# Tuning a minibinder against a Fibrobacter ACT domain

The target is an ACT domain-containing protein from Fibrobacter sp.

Target sequence: MTEQINIFVDNKPGRLSRITQILSENDINIRAIVINDREQFGIIKVLADNPKKAHHALSTSGFACALKQVLAVVVDDKPGGLHSLTQHLSDCGINIIDSYGFVIDSRKEAVLCIEVKEYEKTRKNLEDKGYRILASSELYEL

Starting binder: SPNGSPAFRAYLRILAKAVAKHRKGPLSAEEIEAEVRRLWREELGEDPDDHPGAFRQFLDFAELYVLNN

All structures and binding effects described here are computed predictions, not measurements.

## 1. F61->K and L64->E

Problem: In the binder's third helix, F61 lies against target N6, I7, F8, I43, A64 and C65, and L64 against target K68. What happens if both become charged?

Solution: The candidate scores far below the starting design and is dropped. K61 keeps only target F8 and I43 and sits near the positive K45. E64 hydrogen-bonds to target N6 but approaches the negative E115. Lost packing and charge repulsion probably both contribute.

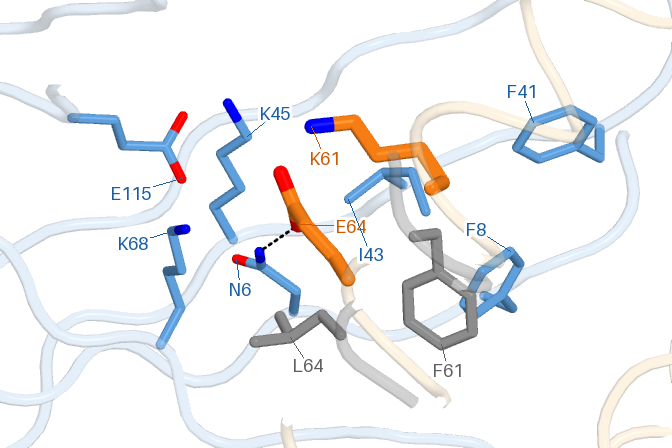
F61->K and L64->E near target N6, F8, K45 and E115, with old side chains gray, new ones orange and target residues blue. Only one of the repeated predictions is pictured each time, with dashes for its possible hydrogen bonds; the text follows the consensus of the predictions, so the two can differ.

## 2. S1->T and G4->P

Problem: In the binder's opening loop, S1 grazes target G62, and G4 grazes D10 and K12. What do threonine and proline do here?

Solution: The score is about level, so the starting design stays. T1 finds no lasting partner and P4 remains peripheral. A new hydrogen bond from the binder's S5 backbone to target D10 brings no evident gain.

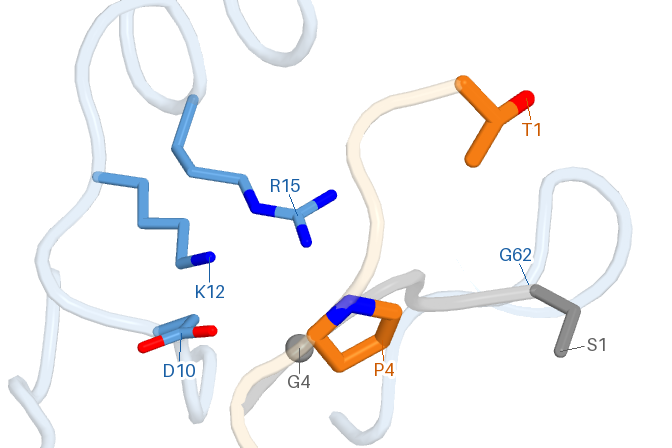
S1->T and G4->P with target D10, K12, R15 and G62.

## 3. F8->L and F58->M

Problem: Binder F8 rests on target F8, V9 and D10, and binder F58 on target F8 and F41. Can nonaromatic side chains do these jobs?

Solution: The modelled interaction gets weaker, and neither mutation is kept. L8 loses target V9, while M58 retains both partners. Flat rings may fit the target's phenylalanines better, though the two effects cannot be separated.

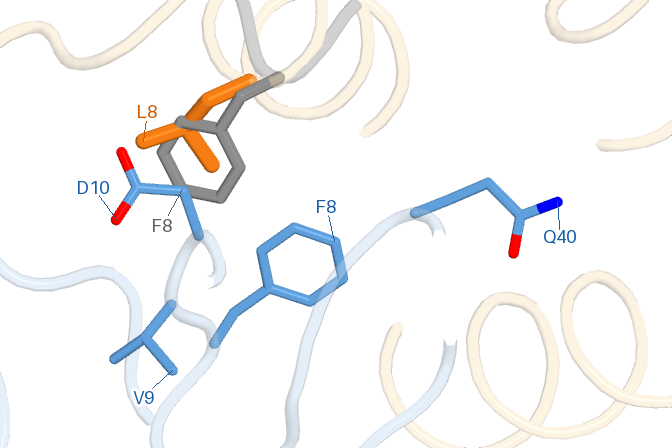
F8->L with target F8, V9, D10 and Q40.

## 4. Y65->F

Problem: Binder Y65, in the third helix, leans on target A64. Does its hydroxyl matter?

Solution: Removing it leaves the score essentially unchanged, and Y65 stays. F65 meets the same alanine, suggesting that the ring supplies the contact.

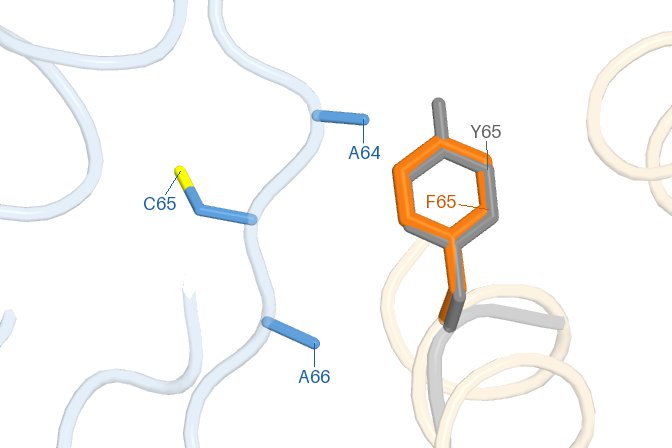
Y65->F with target A64, C65 and A66.

## 5. F61->G

Problem: Binder F61 covers the mostly nonpolar patch around target F8, I43 and C65. What if its side chain is removed?

Solution: The modelled interaction becomes far weaker, and F61 stays. G61 hardly reaches target F8, and binder Y11 and L12 lose that residue too. The ring appears to anchor the interface, although glycine may also loosen the helix.

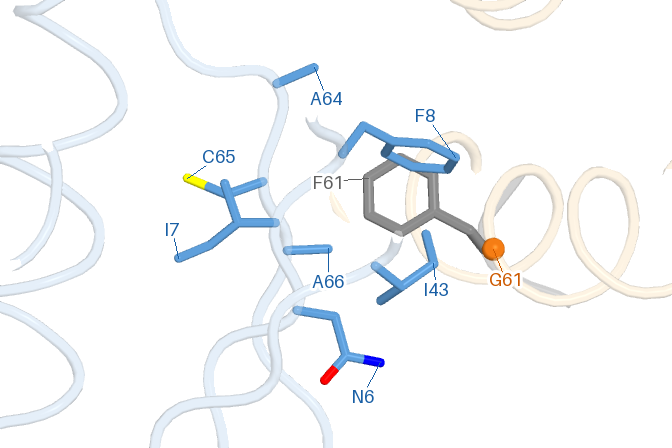
F61->G with target N6, F8, I43 and C65.

## 6. F8->Y

Problem: Binder F8, in the first helix, lies along target F8, V9 and D10. What does adding a hydroxyl do?

Solution: This candidate scores above the start and becomes the best design so far. Y8 keeps those partners and hydrogen-bonds to the backbone of target F8, while binder S5 gains hydrogen bonds to target D10. These polar links plausibly outweigh the contacts that binder L12 and L15 lose with target F8.

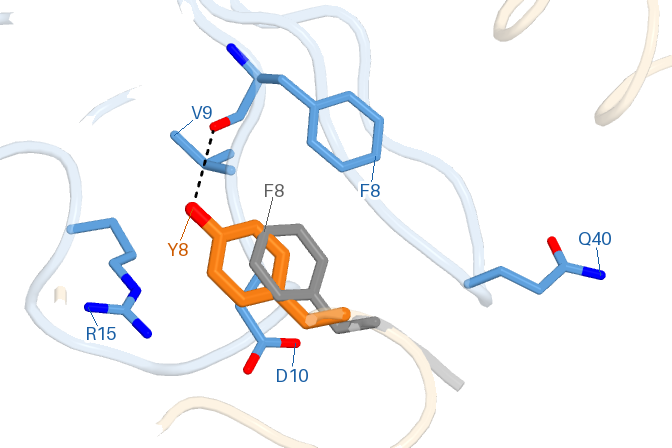
F8->Y with target F8, V9 and D10.

## 7. G4->Y and H22->A

Problem: Binder G4 skims target D10, K12 and R15, while H22 in the first helix has no stable target contact. How do a larger residue at 4 and a smaller one at 22 fare?

Solution: They score below the best design so far and are discarded. Y4 makes only glancing contact, A22 has no steady partner, and binder S5 loses its hydrogen bonds to target D10. The cost could lie in the loop or within the binder's fold.

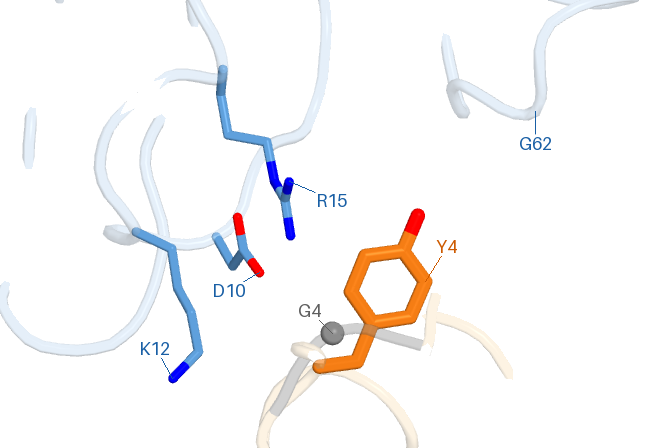
G4->Y with target D10, K12, R15 and G62.

## 8. Y11->E

Problem: Binder Y11, in the first helix, touches target F8, Q40 and F41. Does an acidic residue suit this spot?

Solution: The modelled interaction weakens, so Y11 remains. E11 reaches only target F8. A likely drawback is the cost of placing a negative charge against an aromatic surface.

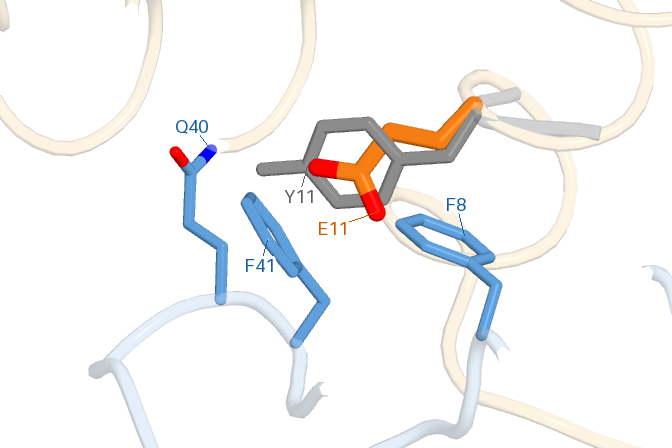
Y11->E with target F8, Q40 and F41.

## 9. S1->L and L15->Y

Problem: Binder S1 has no steady partner, and L15 in the first helix just brushes target F8 and A64. What does extra bulk do?

Solution: The pair scores below the best design so far and is set aside. L1 does reach target F63, and Y15 settles against target F8, but binder S5 again loses its bonds to target D10. The added packing may come at the expense of the loop's placement.

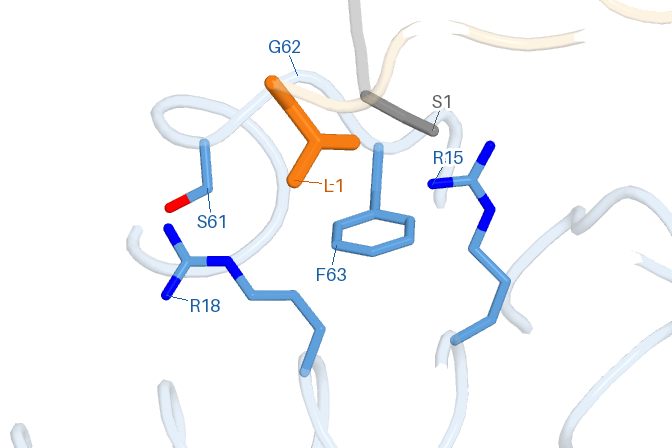
S1->L with target R15, S61, G62 and F63.

## 10. G4->Y and Y8->F

Problem: Binder G4 sits lightly by target D10, K12 and R15. Binder Y8 lines target F8, V9 and D10, with a hydrogen bond to that F8's backbone. What if 4 becomes tyrosine and 8 reverts to phenylalanine?

Solution: The score holds roughly steady, and Y8 is retained. The hydrogen bonds from binder positions 5 and 8 vanish, but Y4 meets target D10, binder F8 adds target F41, and binder L12 and L15 return to target F8. Packing may compensate, so those bonds look replaceable.

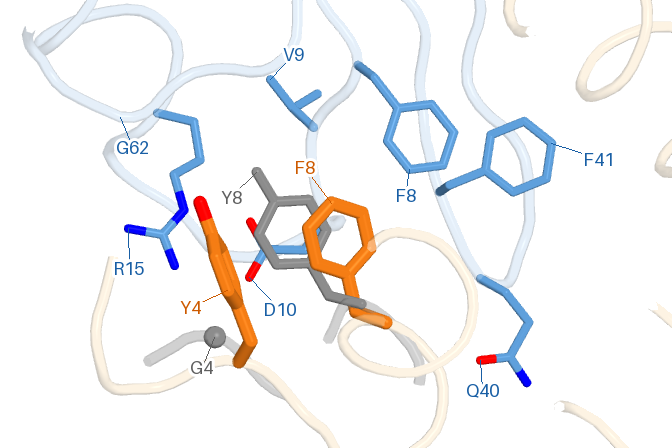
G4->Y and Y8->F with target F8, V9, D10 and F41.

## 11. H51->N

Problem: Binder H51, in the loop before the third helix, only grazes target Q40. Does asparagine behave differently?

Solution: There is no clear change in score, and H51 stays. N51 is just as loosely engaged, as might be expected of a polar swap at the rim.

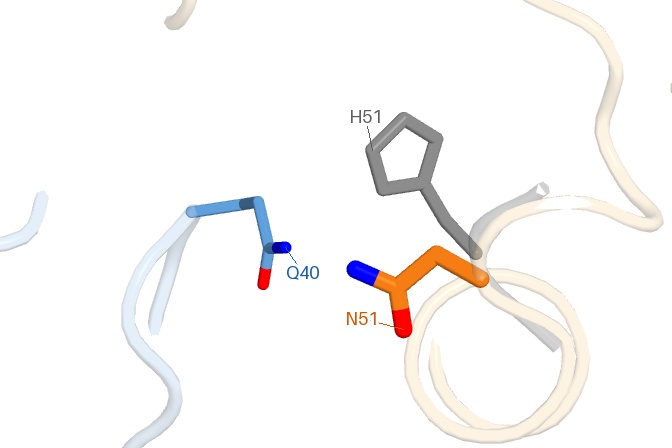
H51->N beside target Q40.

## 12. Q57->L and N68->Q

Problem: In the third helix, binder Q57 hydrogen-bonds to target R38 and touches F41 and I43. Binder N68 contacts target A66 and L67, hydrogen-bonding to the L67 backbone. What do leucine and glutamine change?

Solution: The modelled interaction gets stronger, and both mutations join Y8 in the best design so far. L57 gives up the hydrogen bond but nestles against target N36, R38, F41 and I43. Q68 preserves the contacts of N68, and binder H51 gains a hydrogen bond to target E39. Leucine plausibly suits the greasy F41 and I43 surface, but neither mutation is tested alone.

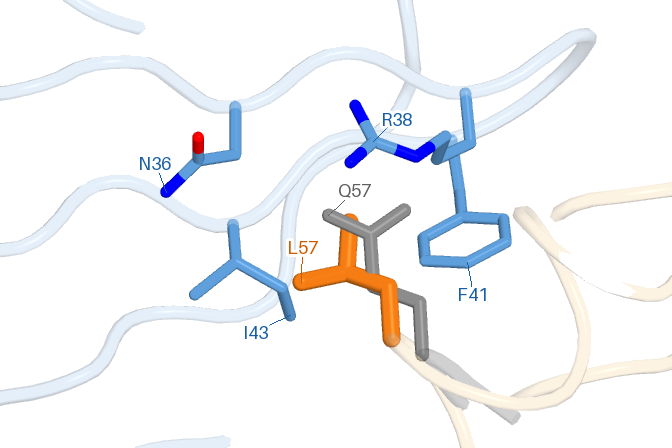
Q57->L with target N36, R38, F41 and I43.

## 13. Y11->H

Problem: Binder Y11 spans target F8, Q40 and F41. How does a smaller ring compare?

Solution: It scores about the same and is not adopted. H11 loses target Q40 but keeps both phenylalanines. Nearby, the binder trades contacts with target E39 for contacts with R38, apparently an even exchange.

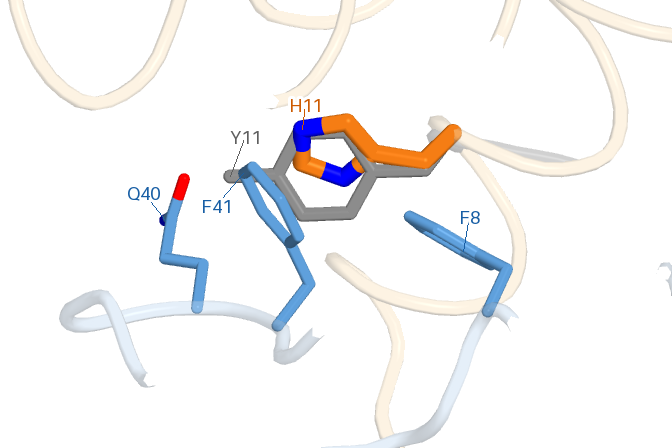
Y11->H with target F8, Q40 and F41.

## 14. F58->T and L64->Q

Problem: Binder F58 presses on target F8 and F41, and binder L64 on target K68. Can polar residues stand in?

Solution: The score falls far below the best design so far, which is kept. Q64 still meets target K68, but T58 scarcely reaches either phenylalanine. The missing ring is the likelier cause, though Q64 may contribute.

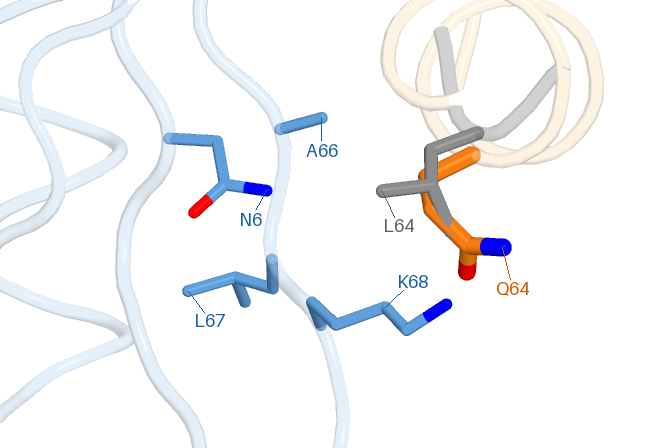
L64->Q with target N6, A66, L67 and K68.

## 15. G53->I and F58->M

Problem: In the third helix, binder G53 brushes target R38, and F58 contacts target F8 and F41. What about isoleucine and methionine?

Solution: A far weaker modelled interaction rules this candidate out. I53 rests on target R38 and M58 keeps both partners, so the contacts do not explain the drop. Crowding at 53 or a poorer fit at 58 is possible.

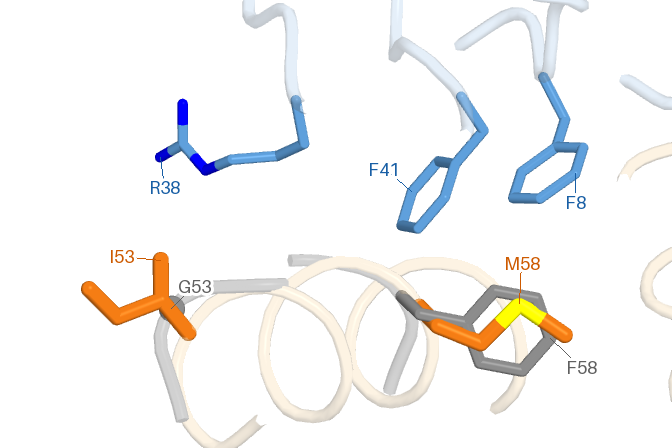
G53->I and F58->M with target F8, R38 and F41.

## 16. S1->Q and Y11->H

Problem: Binder S1 has no lasting contact, while Y11 touches target F8, Q40 and F41. Does glutamine at the tip alter how histidine at 11 fares?

Solution: The score barely moves, and neither mutation carries forward. H11 again keeps the target's F8 and F41, and Q1 only skims target R15, S61 and F63, probably too lightly to matter.

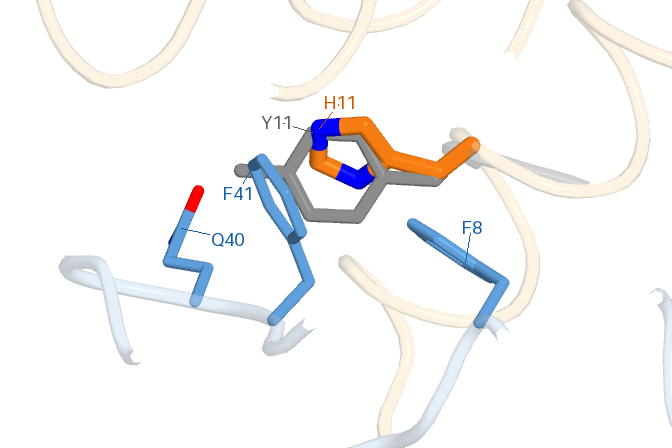
Y11->H with target F8, Q40 and F41.

## 17. Y8->A

Problem: Binder Y8 lies along target F8, V9 and D10. What happens without its ring?

Solution: The candidate scores about level with the best design so far, which keeps Y8. A8 touches only target D10, while the binder picks up contacts with target G62 and R38. These may compensate; either way, the ring looks dispensable once L57 and Q68 are present.

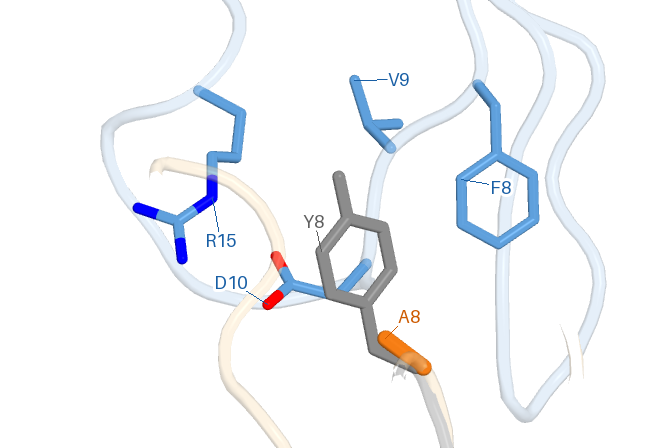
Y8->A with target F8, V9, D10 and R15.

## 18. F61->S and Q68->I

Problem: Binder F61 fills the patch around target F8, I43 and C65. Binder Q68 touches target A66 and L67 and hydrogen-bonds to the L67 backbone. How do serine and isoleucine compare?

Solution: The modelled interaction weakens sharply, and both are rejected. S61 hydrogen-bonds to target N6 but packs only against target F8, while I68 loses the backbone bond. Given the glycine result, losing F61 is probably the main cost.

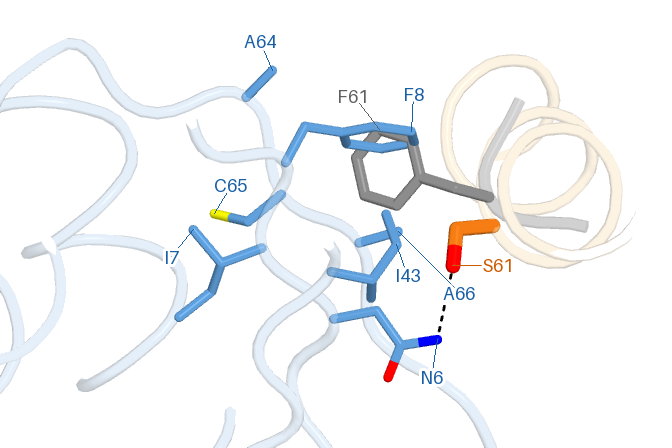
F61->S with target N6, F8, I43 and C65.

## 19. Y11->S and L12->I

Problem: In the first helix, binder Y11 contacts target F8, Q40 and F41, and L12 contacts target F8. What do serine and isoleucine do?

Solution: The score is little changed, and the best design so far stands. Both new residues touch target F8, and binder W40 now reaches target F41. Since serine is tolerated here, glutamate's earlier penalty may reflect its charge more than the lost ring.

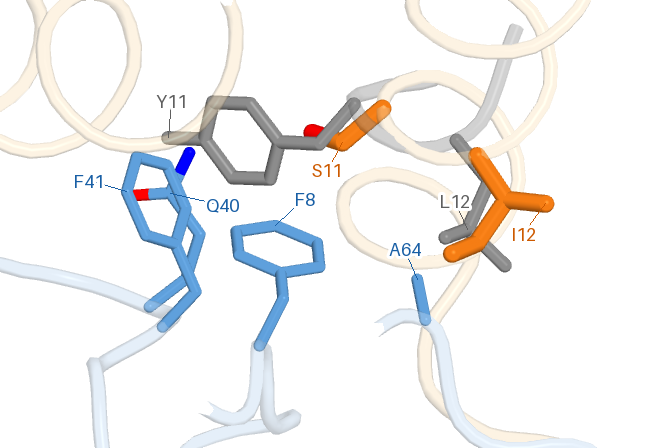
Y11->S and L12->I with target F8, Q40, F41 and A64.

## The final design

The overall best is candidate 12, which carries F8->Y, Q57->L and N68->Q. It scores far above the start, with a confidently predicted interface.

Final binder: SPNGSPAYRAYLRILAKAVAKHRKGPLSAEEIEAEVRRLWREELGEDPDDHPGAFRLFLDFAELYVLQN

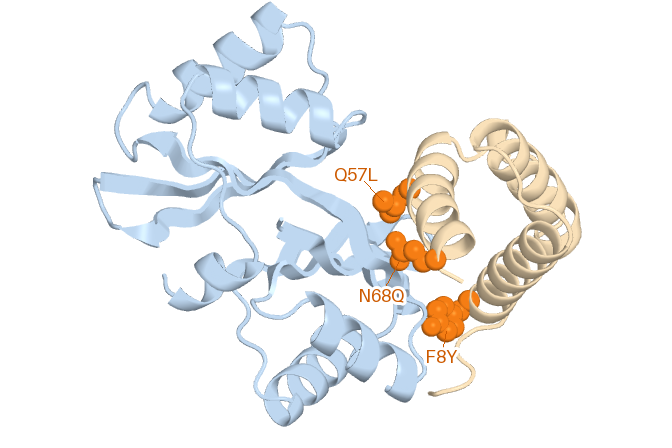
The final complex, with the target pale blue, the binder pale orange and the mutated side chains as orange spheres.

## What this target wants from a binder

The predictions favor nonpolar coverage of target F8, F41 and I43 by the binder's third helix. Phenylalanine at binder 61 has the clearest support. Phenylalanine at 58 and leucine at 64 are also worth keeping, though both were only changed alongside other positions. Leucine at 57 is favored together with glutamine at 68, which hydrogen-bonds to the backbone of target L67.

The binder's first helix is more forgiving. Tyrosine at 8 helps early, yet alanine later matches it, and position 11 accepts neutral residues of different sizes. Position 65 takes tyrosine or phenylalanine.

The predictions argue against small or charged residues at binder 61, glutamate at 11 and, less certainly, methionine or threonine at 58. Extra bulk in the opening loop brings no predicted gain, and a new hydrogen bond at the edge does not appear to repay lost packing at the center.